Substitutions in an antibody Fv against a helix-turn-helix protein

The target is a putative DNA-binding, helix-turn-helix domain-containing protein from a viral metagenome, or possibly one domain of it.

Target sequence: MESKRNNLEINADILRVAQGGALKTHIVYGANLNFEVVKGYLERLIGSGLLRHDPPRYYATEKGVMYLTRFNSLVRCM

The site spans helices, strands and loops, and the binder meets it with both its heavy chain (HC) and light chain (LC).

Starting binder: VH: QVQLQESGAEVMKPGASVKISCKATGYIFRLSGMEWVKQRPGHGLEWIGEIEPFDNEAYYNEKFKGKATFTADTSSNTAYMQLSSLTSEDSAVYYCARGDKALAYWGQGTTLTVSS VL: DIELTQSPATLSVTPGDSVSLSCRASQSVEKQLHWYQQKSHESPRLLIKYATTLESGIPSRFSGSGSGTDFTLSINSVETEDFGMYFCQQRFRTPFTFGGGTKLEIK

Structure prediction before any mutation:
């Protein structure tokens, strides 16, 4: 059964894929998104300093890795 | 298993153009990038750039802008690099490599010799 | 562009020796530094990714260390199959530059 992810989960999925650098295609398929939806998430993550864009690749920043670490810790408590 | 098969060795004259192919098997071609690398004796390895086969977006090392042109054909699972206005400086081995987070899969290399 | 300086250029050793190869970046690349081996007439082979992570299928005598600007590839007890060229590559920022290489050769 598929359930909708919240934005926190989608951010974490994108950041996980973007560790070590990811093409947009890697993010779309690796985070289970589509090309229309991914644009908004990428813009917001870059704007928040969690992701950087060094064309053609996107990279989780140190702040982005911190987010991911904290998200993973929260999930383990559940 | 992932395999990248490049086209055969080329001998070309200065001023000509050449198109090197890289046929991919063993993975879904449009879901990963393709990178190109030049190797000359005494000059080591040089990253030329990368193409995303999904939409044919190409990104070049500034040093190779105007020299190299990338295309990809998702119907034949083949990436291409064209080198234009060839000079002796273009004589090298050219590799394609699957554009993951590190380069684990490489073609066998295509030797290009440019001579009068 | 981020420059990578490998040293030494050539390292002559006897099988069984342990060696360290250096790669230094002109600016921080964090852990986005990868190591490749290339033998004569062959394509490069990925050994170490993210400075320290051993690639699947690579013998455990290979290891990597470092982050930022100073990186080391270590080979514990060199075997005859290890002779060849070793390259580092940064993938922190395009263009994804390579070091000039270290040749590991038999003494």
């Amino acid at each position: 059964m598929e359930s909708k992810r919240n934005n926190l989960e989608i951010n974490a999925d994108i950041l996980r894929v973007a560790q070590g650098g990811a093409l947009k295609t890697h993010i779309v398929y690796g985070a289970n998104l589509n090309f229309e939806v991914v644009k908004g998430y990428l813009e917001r993550l870059i704007g928040s300093g969690l992701l950087r864009h060094d064309p053609p690749r996107y990279y989780a920043t140190e702040k982005g890795v911190m987010y991911l670490t904290r998200f993973n810790s929260l999930v383990r408590c559940m | 298993q992932v395999q990248l098969q490049e086209s055969g060795a080329e001998v070309m004259k200065p001023g000509a153009s050449v198109k090197i192919s890289c046929k991919a098997t063993g993975y879904i071609f449009r879901l990963s990038g393709m990178e190109w690398v030049k190797q000359r004796p005494g000059h080591g390895l040089e990253w030329i750039g990368e193409i995303e086969p999904f939409d044919n977006e190409a990104y070049y090392n500034e040093k190779f802008k105007g020299k190299a042109t990338f295309t990809a054909d998702t119907s034949s699972n083949t990436a291409y690099m064209q080198l234009s206005s060839l000079t002796s400086e273009d004589s090298a081995v050219y590799y394609c490599a699957r554009g993951d987070k590190a380069l684990a899969y490489w073609g066998q290399g295509t030797t290009l010799t440019v001579s009068s | 562009d981020i420059e990578l300086t490998q040293s030494p250029a050539t390292l002559s050793v006897t099988p069984g020796d342990s060696v360290s190869l250096s790669c230094r970046a002109s600016q921080s690349v964090e852990k986005q530094l990868h190591w490749y081996q290339q033998k004569s007439h062959e394509s490069p082979r990925l050994l170490i990714k993210y400075a320290t992570t051993l690639e699947s299928g690579i013998p455990s005598r290979f290891s990597g260390s470092g982050s930022g600007t100073d990186f080391t590839l270590s080979i514990n007890s060199v075997e005859t199959e290890d002779f060849g060229m070793y390259f580092c590559q940064q993938r922190f920022r395009t263009p994804f530059t390579f070091g000039g290489g270290t040749k590991l050769e038999i003494k």

Numbering is sequential along each chain. On the target, Leu23, Thr25, Tyr29 and Phe35 face the HC, while Arg52, Asp54 and Tyr59 face the LC, and Arg57 meets both. All structures and effects here are unverified predictions, computed rather than measured. Each trial modifies the baseline, the best design so far.

The first trial is HC p.Glu35Asp + HC p.Glu52Tyr + HC p.Tyr59Met. The original residues, respectively, form a salt bridge with target Arg57, contact target Leu23 and Thr25, and lie against target Pro55 and Pro56. The combination likely disfavors complex formation strongly. No reliable pose emerges, and the three effects cannot be separated.

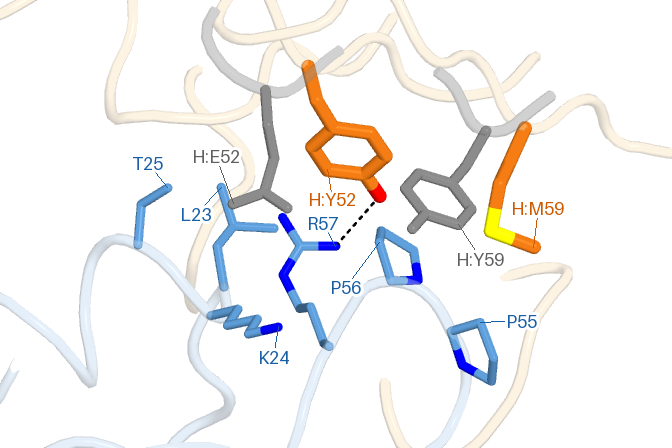
HC p.Glu52Tyr + HC p.Tyr59Met, with old side chains gray and new ones orange, near target Leu23, Thr25, Pro55 and Pro56 in blue. In every panel, a dashed line is a polar contact in that particular model; the text follows the consensus of the predictions, so the two can differ.

HC p.Gly99Asn changes a CDR-H3 glycine whose backbone hydrogen-bonds to target Arg57. The predicted effect, judged against the baseline, is a reduction in binding. The variant cannot be placed confidently; perhaps the loop needs glycine's small size or flexibility.

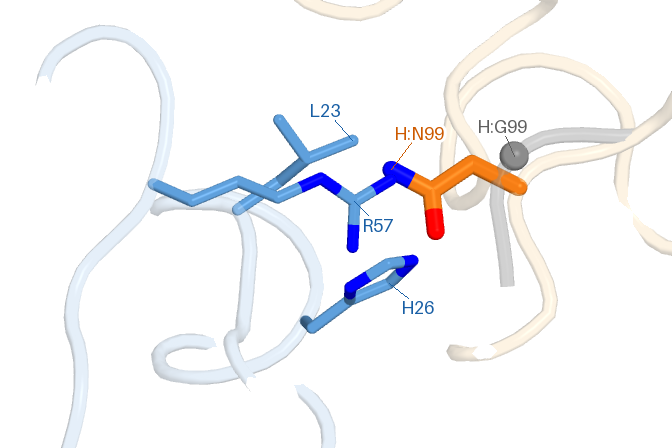
HC p.Gly99Asn overlaid on the earlier pose, near target Leu23, His26 and Arg57.

HC p.Tyr59Ser replaces the CDR-H2 ring resting on target Pro55 and Pro56. Carrying it, the binder is predicted to be impaired. Its pose is uncertain, but aromatic rings stack well on prolines, and serine presumably offers too little surface.

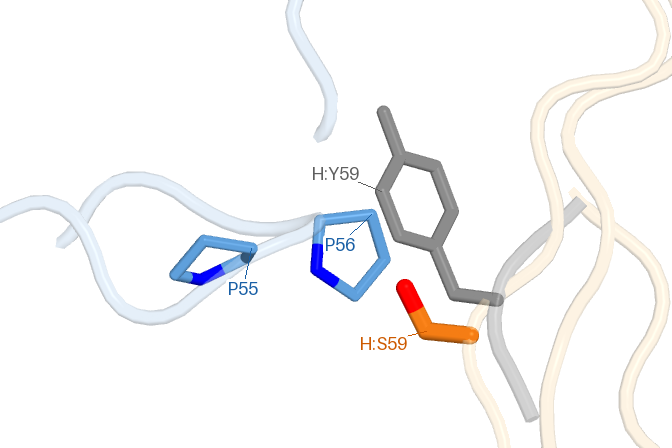
HC p.Tyr59Ser beside target Pro55 and Pro56.

Next comes HC p.Arg30Thr + HC p.Lys101Ala. The arginine grazes target Thr25 and Tyr29, while the lysine hydrogen-bonds to the target backbone at Val17 and Gln19 and lies along Gln19 to Gly21. The pair is expected to yield a looser binder. The threonine makes no lasting contact and the alanine retains only target Gly20, so the lysine's lost bonds are a plausible cause.

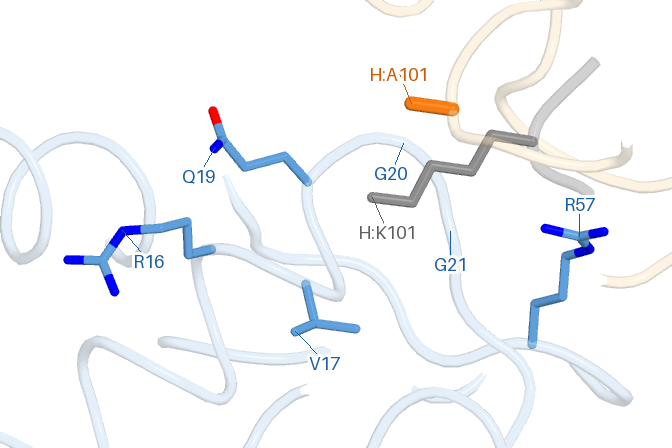
HC p.Lys101Ala near target Val17, Gln19 and Gly20.

HC p.Lys101Pro changes that same backbone-binding lysine alone. It greatly weakens predicted binding, leaving no dependable pose. Proline cannot donate those hydrogen bonds and may also distort CDR-H3.

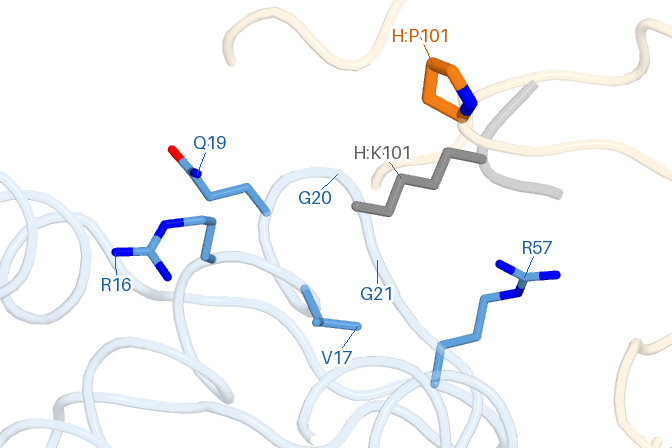
HC p.Lys101Pro overlaid on the earlier pose, near target Val17, Gln19 and Gly20.

In HC p.Arg30Lys + HC p.Phe54Tyr + LC p.Phe96Tyr, the arginine is peripheral, the HC phenylalanine meets target Phe35, and the LC phenylalanine meets target Arg57. The set likely favors complex formation and becomes the baseline. HC Lys30 only brushes target Thr25, but HC Tyr54 covers target Thr25, Tyr29 and Phe35, and LC Tyr96 hydrogen-bonds to target Arg57 and Tyr59. Adding hydroxyls while keeping the rings may outweigh a bond lost between HC Glu52 and target Thr25, though no substitution is tested alone.

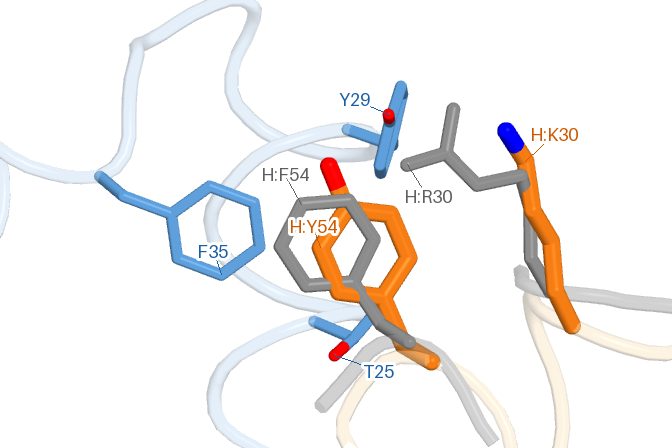
HC p.Arg30Lys + HC p.Phe54Tyr near target Thr25, Tyr29 and Phe35.

HC p.Tyr54Arg + HC p.Tyr59Phe + LC p.Glu30Lys alters the rings on the target's aromatic patch and proline pair, plus a glutamate near target Glu62. The modelled effect is a reduction in binding. LC Lys30 gains a salt bridge to target Glu62 and HC Phe59 keeps both prolines, but HC Arg54 holds only target Phe35. Lost aromatic packing may cost more than the charge pair returns.

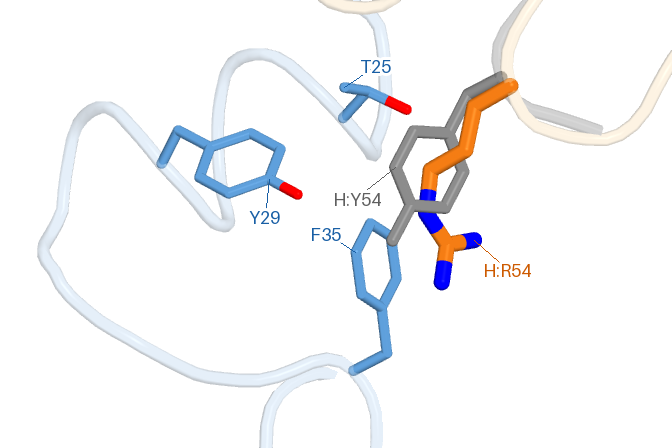
HC p.Tyr54Arg beside target Thr25, Tyr29 and Phe35.

HC p.Ser32Tyr + HC p.Glu50Phe + LC p.Tyr96Met replaces a serine skimming target Leu23 and His26, along with two polar partners of target Arg57. With these, the binder is predicted to be severely impaired. No trustworthy pose results, though leaving that arginine with nonpolar neighbors is a reasonable explanation.

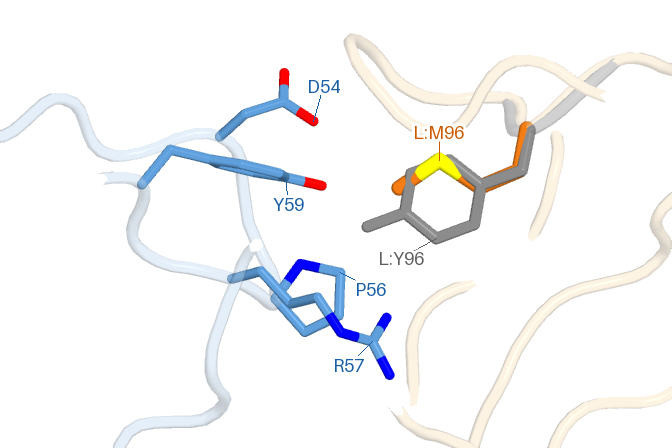
LC p.Tyr96Met overlaid on the earlier pose, near target Arg57 and Tyr59.

HC p.Glu35Asp + HC p.Lys101Leu + LC p.Tyr96Asn changes two partners of target Arg57 and the lysine bonded to target Val17 and Gln19. This is expected to yield a far looser binder. The pose is unresolved; the shorter polar side chains may fall short of the arginine, and leucine lacks lysine's terminal amine.

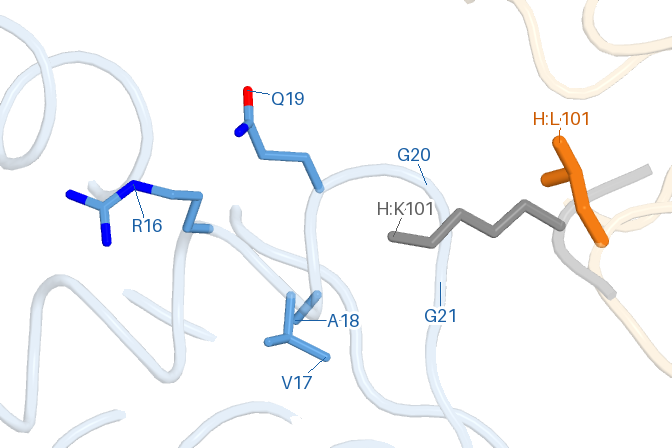
HC p.Lys101Leu beside target Arg16 through Gly21.

In HC p.Asp100Pro + LC p.Tyr50Leu + LC p.Tyr96Lys, the aspartate's backbone bonds to target Arg57, LC Tyr50 covers target Gly20, and LC Tyr96 bonds to target Arg57 and Tyr59. The set weakens computed binding. LC Lys96 pairs with target Asp54 instead, while HC Pro100 and LC Leu50 make only glancing contact. One new salt bridge apparently cannot replace the hydrogen bonds lost around target Arg57.

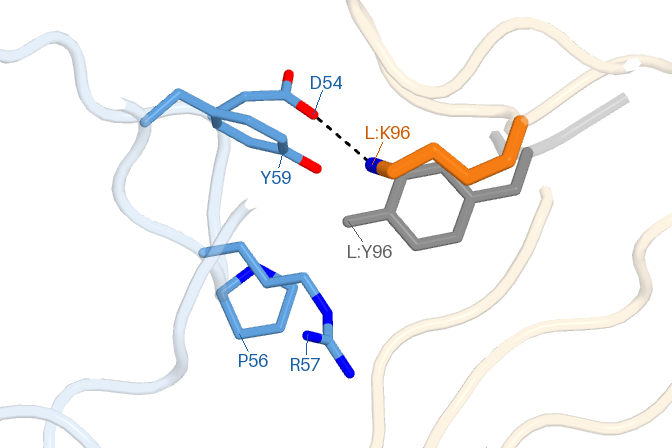
LC p.Tyr96Lys near target Asp54, Arg57 and Tyr59.

HC p.Tyr59Leu + LC p.Tyr50His + LC p.Arg91Lys changes the rings on the target's prolines and Gly20, and an arginine whose backbone bonds to target Tyr59. It likely disfavors complex formation. LC Lys91 preserves that bond and the like charge near target Arg57. HC Leu59 loses target Pro56, LC His50 scarcely reaches target Gly20, and LC Tyr96 loses its bond to target Tyr59, so several losses may contribute.

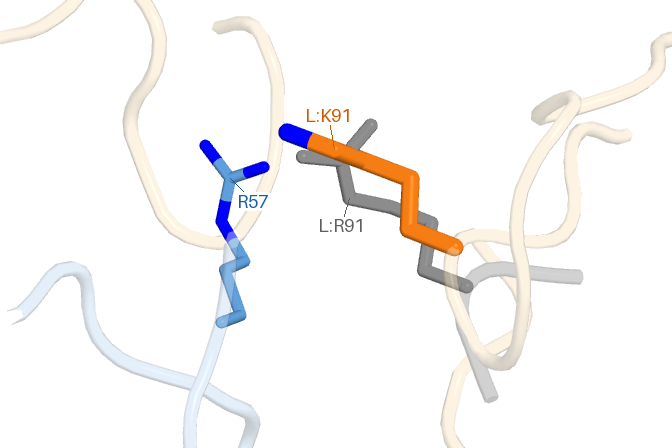
LC p.Arg91Lys beside target Arg57.

HC p.Tyr59Ser + HC p.Gly99Pro + LC p.Arg93Lys replaces residues touching the target's proline pair, Arg57 and Asp54, respectively. The predicted effect is a large reduction in binding, with no credible pose. The serine is already unfavorable alone, and a stiffer CDR-H3 may compound it.

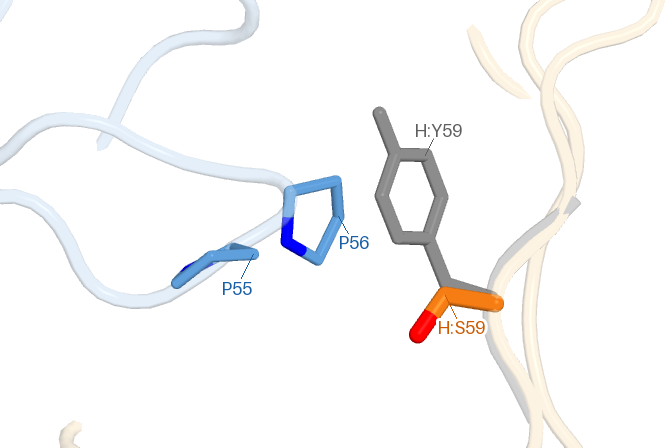
HC p.Tyr59Ser overlaid on the earlier pose, beside target Pro55 and Pro56.

In HC p.Ser32Ala + LC p.Tyr50Gln + LC p.Phe92Leu, the serine skims target Leu23 and His26, the tyrosine covers target Gly20, and the phenylalanine holds target Arg52 through packing and a backbone bond. So modified, the binder is impaired in modelled binding. The alanine and glutamine touch little, and LC Leu92 trades target Arg52 for a backbone bond to target Tyr59. Losing a ring against the arginine may matter.

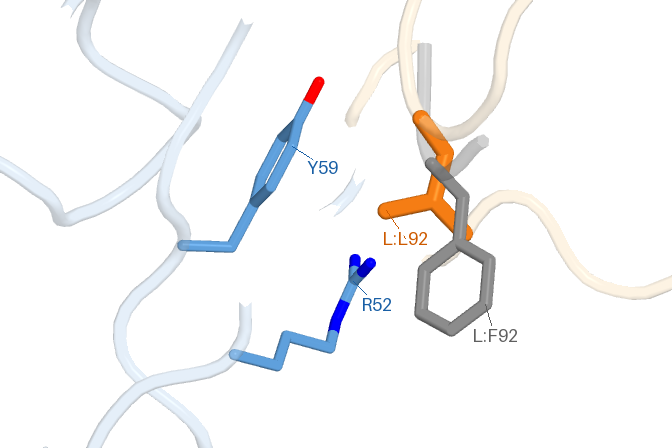
LC p.Phe92Leu near target Arg52 and Tyr59.

HC p.Ser32Tyr now changes that CDR-H1 serine near target Leu23 and His26 by itself. It is predicted to yield a tighter binder and becomes the baseline. The tyrosine merely brushes target Leu23, and HC Gly99 loses its bond to target Arg57, so the contacts do not explain the gain. The earlier loss in the set containing it probably comes from its companions.

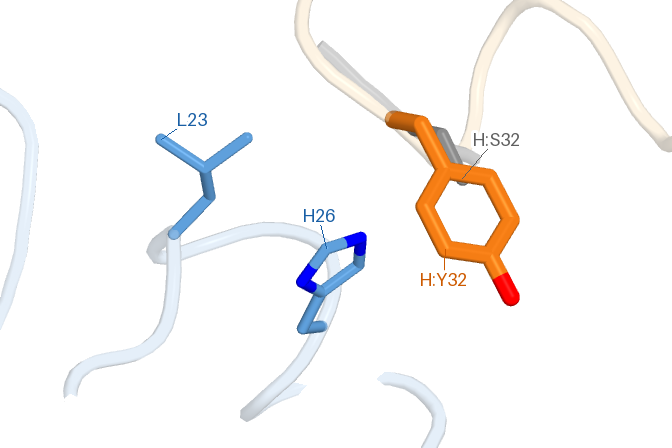
HC p.Ser32Tyr beside target Leu23 and His26.

HC p.Tyr32Thr swaps the new ring near target Leu23 for a small branched side chain. This weakens predicted binding. The light touch remains and the HC Gly99 bond returns, while LC Gln32 loses its packing against target Tyr59. The ring may act indirectly, by shaping the loops.

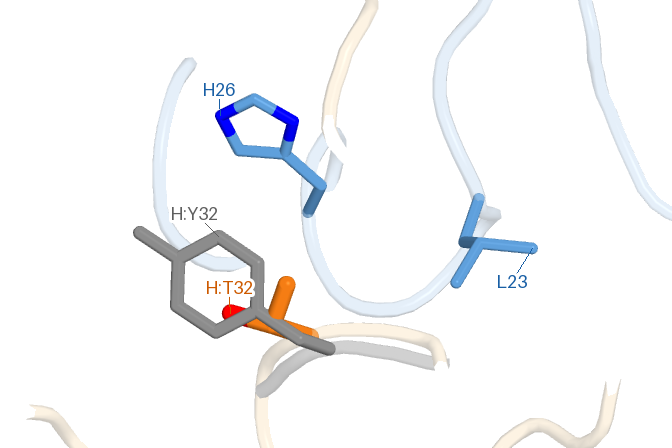
HC p.Tyr32Thr beside target Leu23 and His26.

LC p.Gln32Asn + LC p.Tyr50His shrinks two residues lying against target Gly20, the glutamine also meeting target Tyr59. The pair likely favors complex formation and is carried forward as the baseline. Both new residues make only faint contact, and HC Tyr54 loses its packing against target Thr25, leaving the gain unexplained.

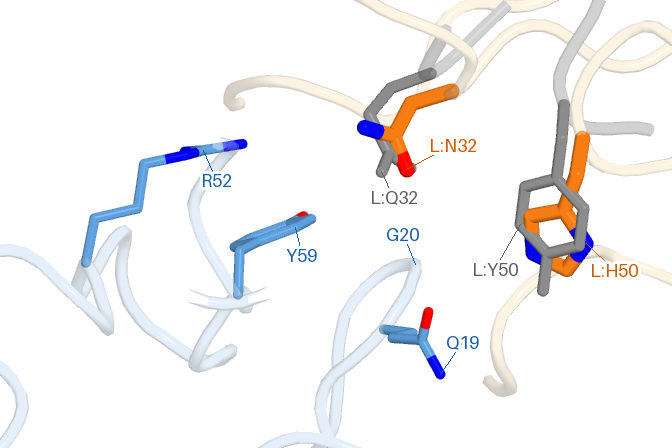
LC p.Gln32Asn + LC p.Tyr50His near target Gln19, Gly20, Arg52 and Tyr59.

LC p.Arg93Tyr replaces a CDR-L3 arginine resting on target Asp54. It leaves predicted binding about unchanged, and the baseline stays. The tyrosine leans on target Arg52 while LC Thr94 takes up packing against target Asp54, apparently an even trade.

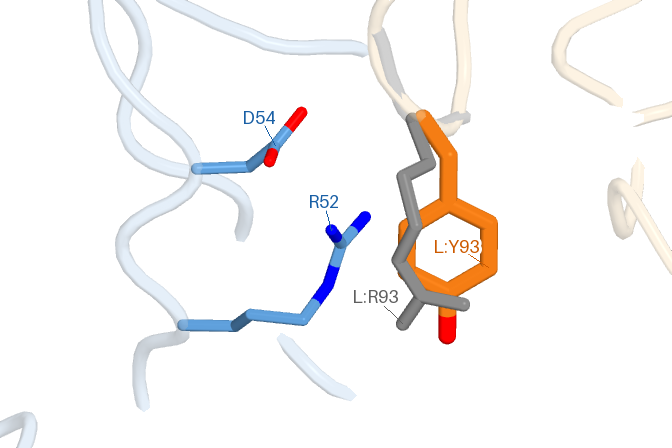
LC p.Arg93Tyr near target Arg52 and Asp54.

HC p.Leu31Asp + HC p.Tyr32Ser + LC p.Tyr96Phe changes a leucine against target Tyr29 and reverts the tyrosines near target Leu23 and Arg57. The computed effect is a large reduction in binding. HC Asp31 exchanges that packing for a backbone bond to target His26, which HC Ser32 just grazes. LC Phe96 still meets target Arg57 but cannot hydrogen-bond. Lost hydrophobic contact and the two reversions plausibly add up.

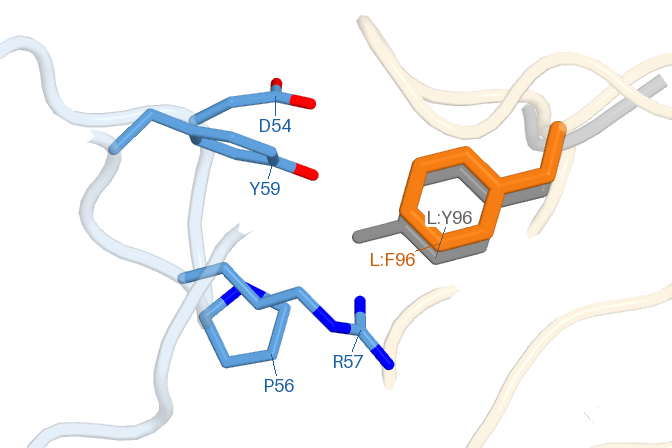
LC p.Tyr96Phe near target Arg57 and Tyr59.

The best design overall carries HC p.Arg30Lys + HC p.Ser32Tyr + HC p.Phe54Tyr + LC p.Gln32Asn + LC p.Tyr50His + LC p.Phe96Tyr. It is predicted to bind far better than the start, with a confidently modelled interface.

Final binder: VH: QVQLQESGAEVMKPGASVKISCKATGYIFKLYGMEWVKQRPGHGLEWIGEIEPYDNEAYYNEKFKGKATFTADTSSNTAYMQLSSLTSEDSAVYYCARGDKALAYWGQGTTLTVSS VL: DIELTQSPATLSVTPGDSVSLSCRASQSVEKNLHWYQQKSHESPRLLIKHATTLESGIPSRFSGSGSGTDFTLSINSVETEDFGMYFCQQRFRTPYTFGGGTKLEIK

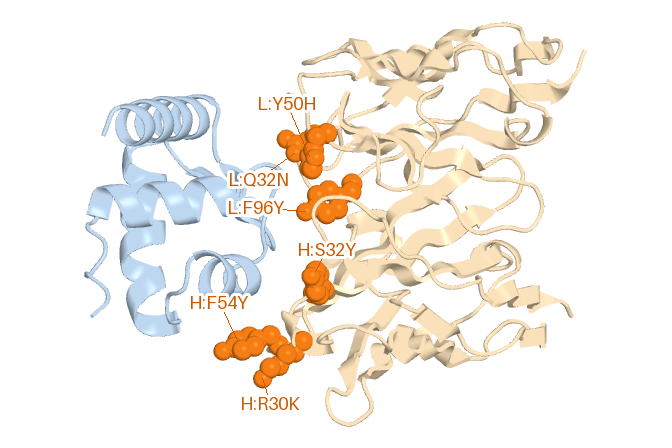
The final complex, with the target pale blue, the binder pale orange, and side chains that differ from the start as orange spheres.

The predictions favor a polar pocket around target Arg57, built from HC Glu35, HC Glu50 and LC Tyr96, with HC Lys101 reaching the target backbone at Val17 and Gln19. Around it they favor ring and hydrophobic packing: HC Tyr59 on target Pro55 and Pro56, HC Tyr54 on target Phe35, HC Leu31 on target Tyr29, and LC Phe92 on target Arg52. Smaller side chains at LC positions 32 and 50 are favored as an asparagine and histidine pair. Single substitutions support HC Tyr32, Tyr59, Gly99 and Lys101; the other preferences are inferred from combinations. The predictions argue against prolines in CDR-H3, shorter or nonpolar partners for target Arg57, and new salt bridges gained at the expense of existing packing or hydrogen bonds.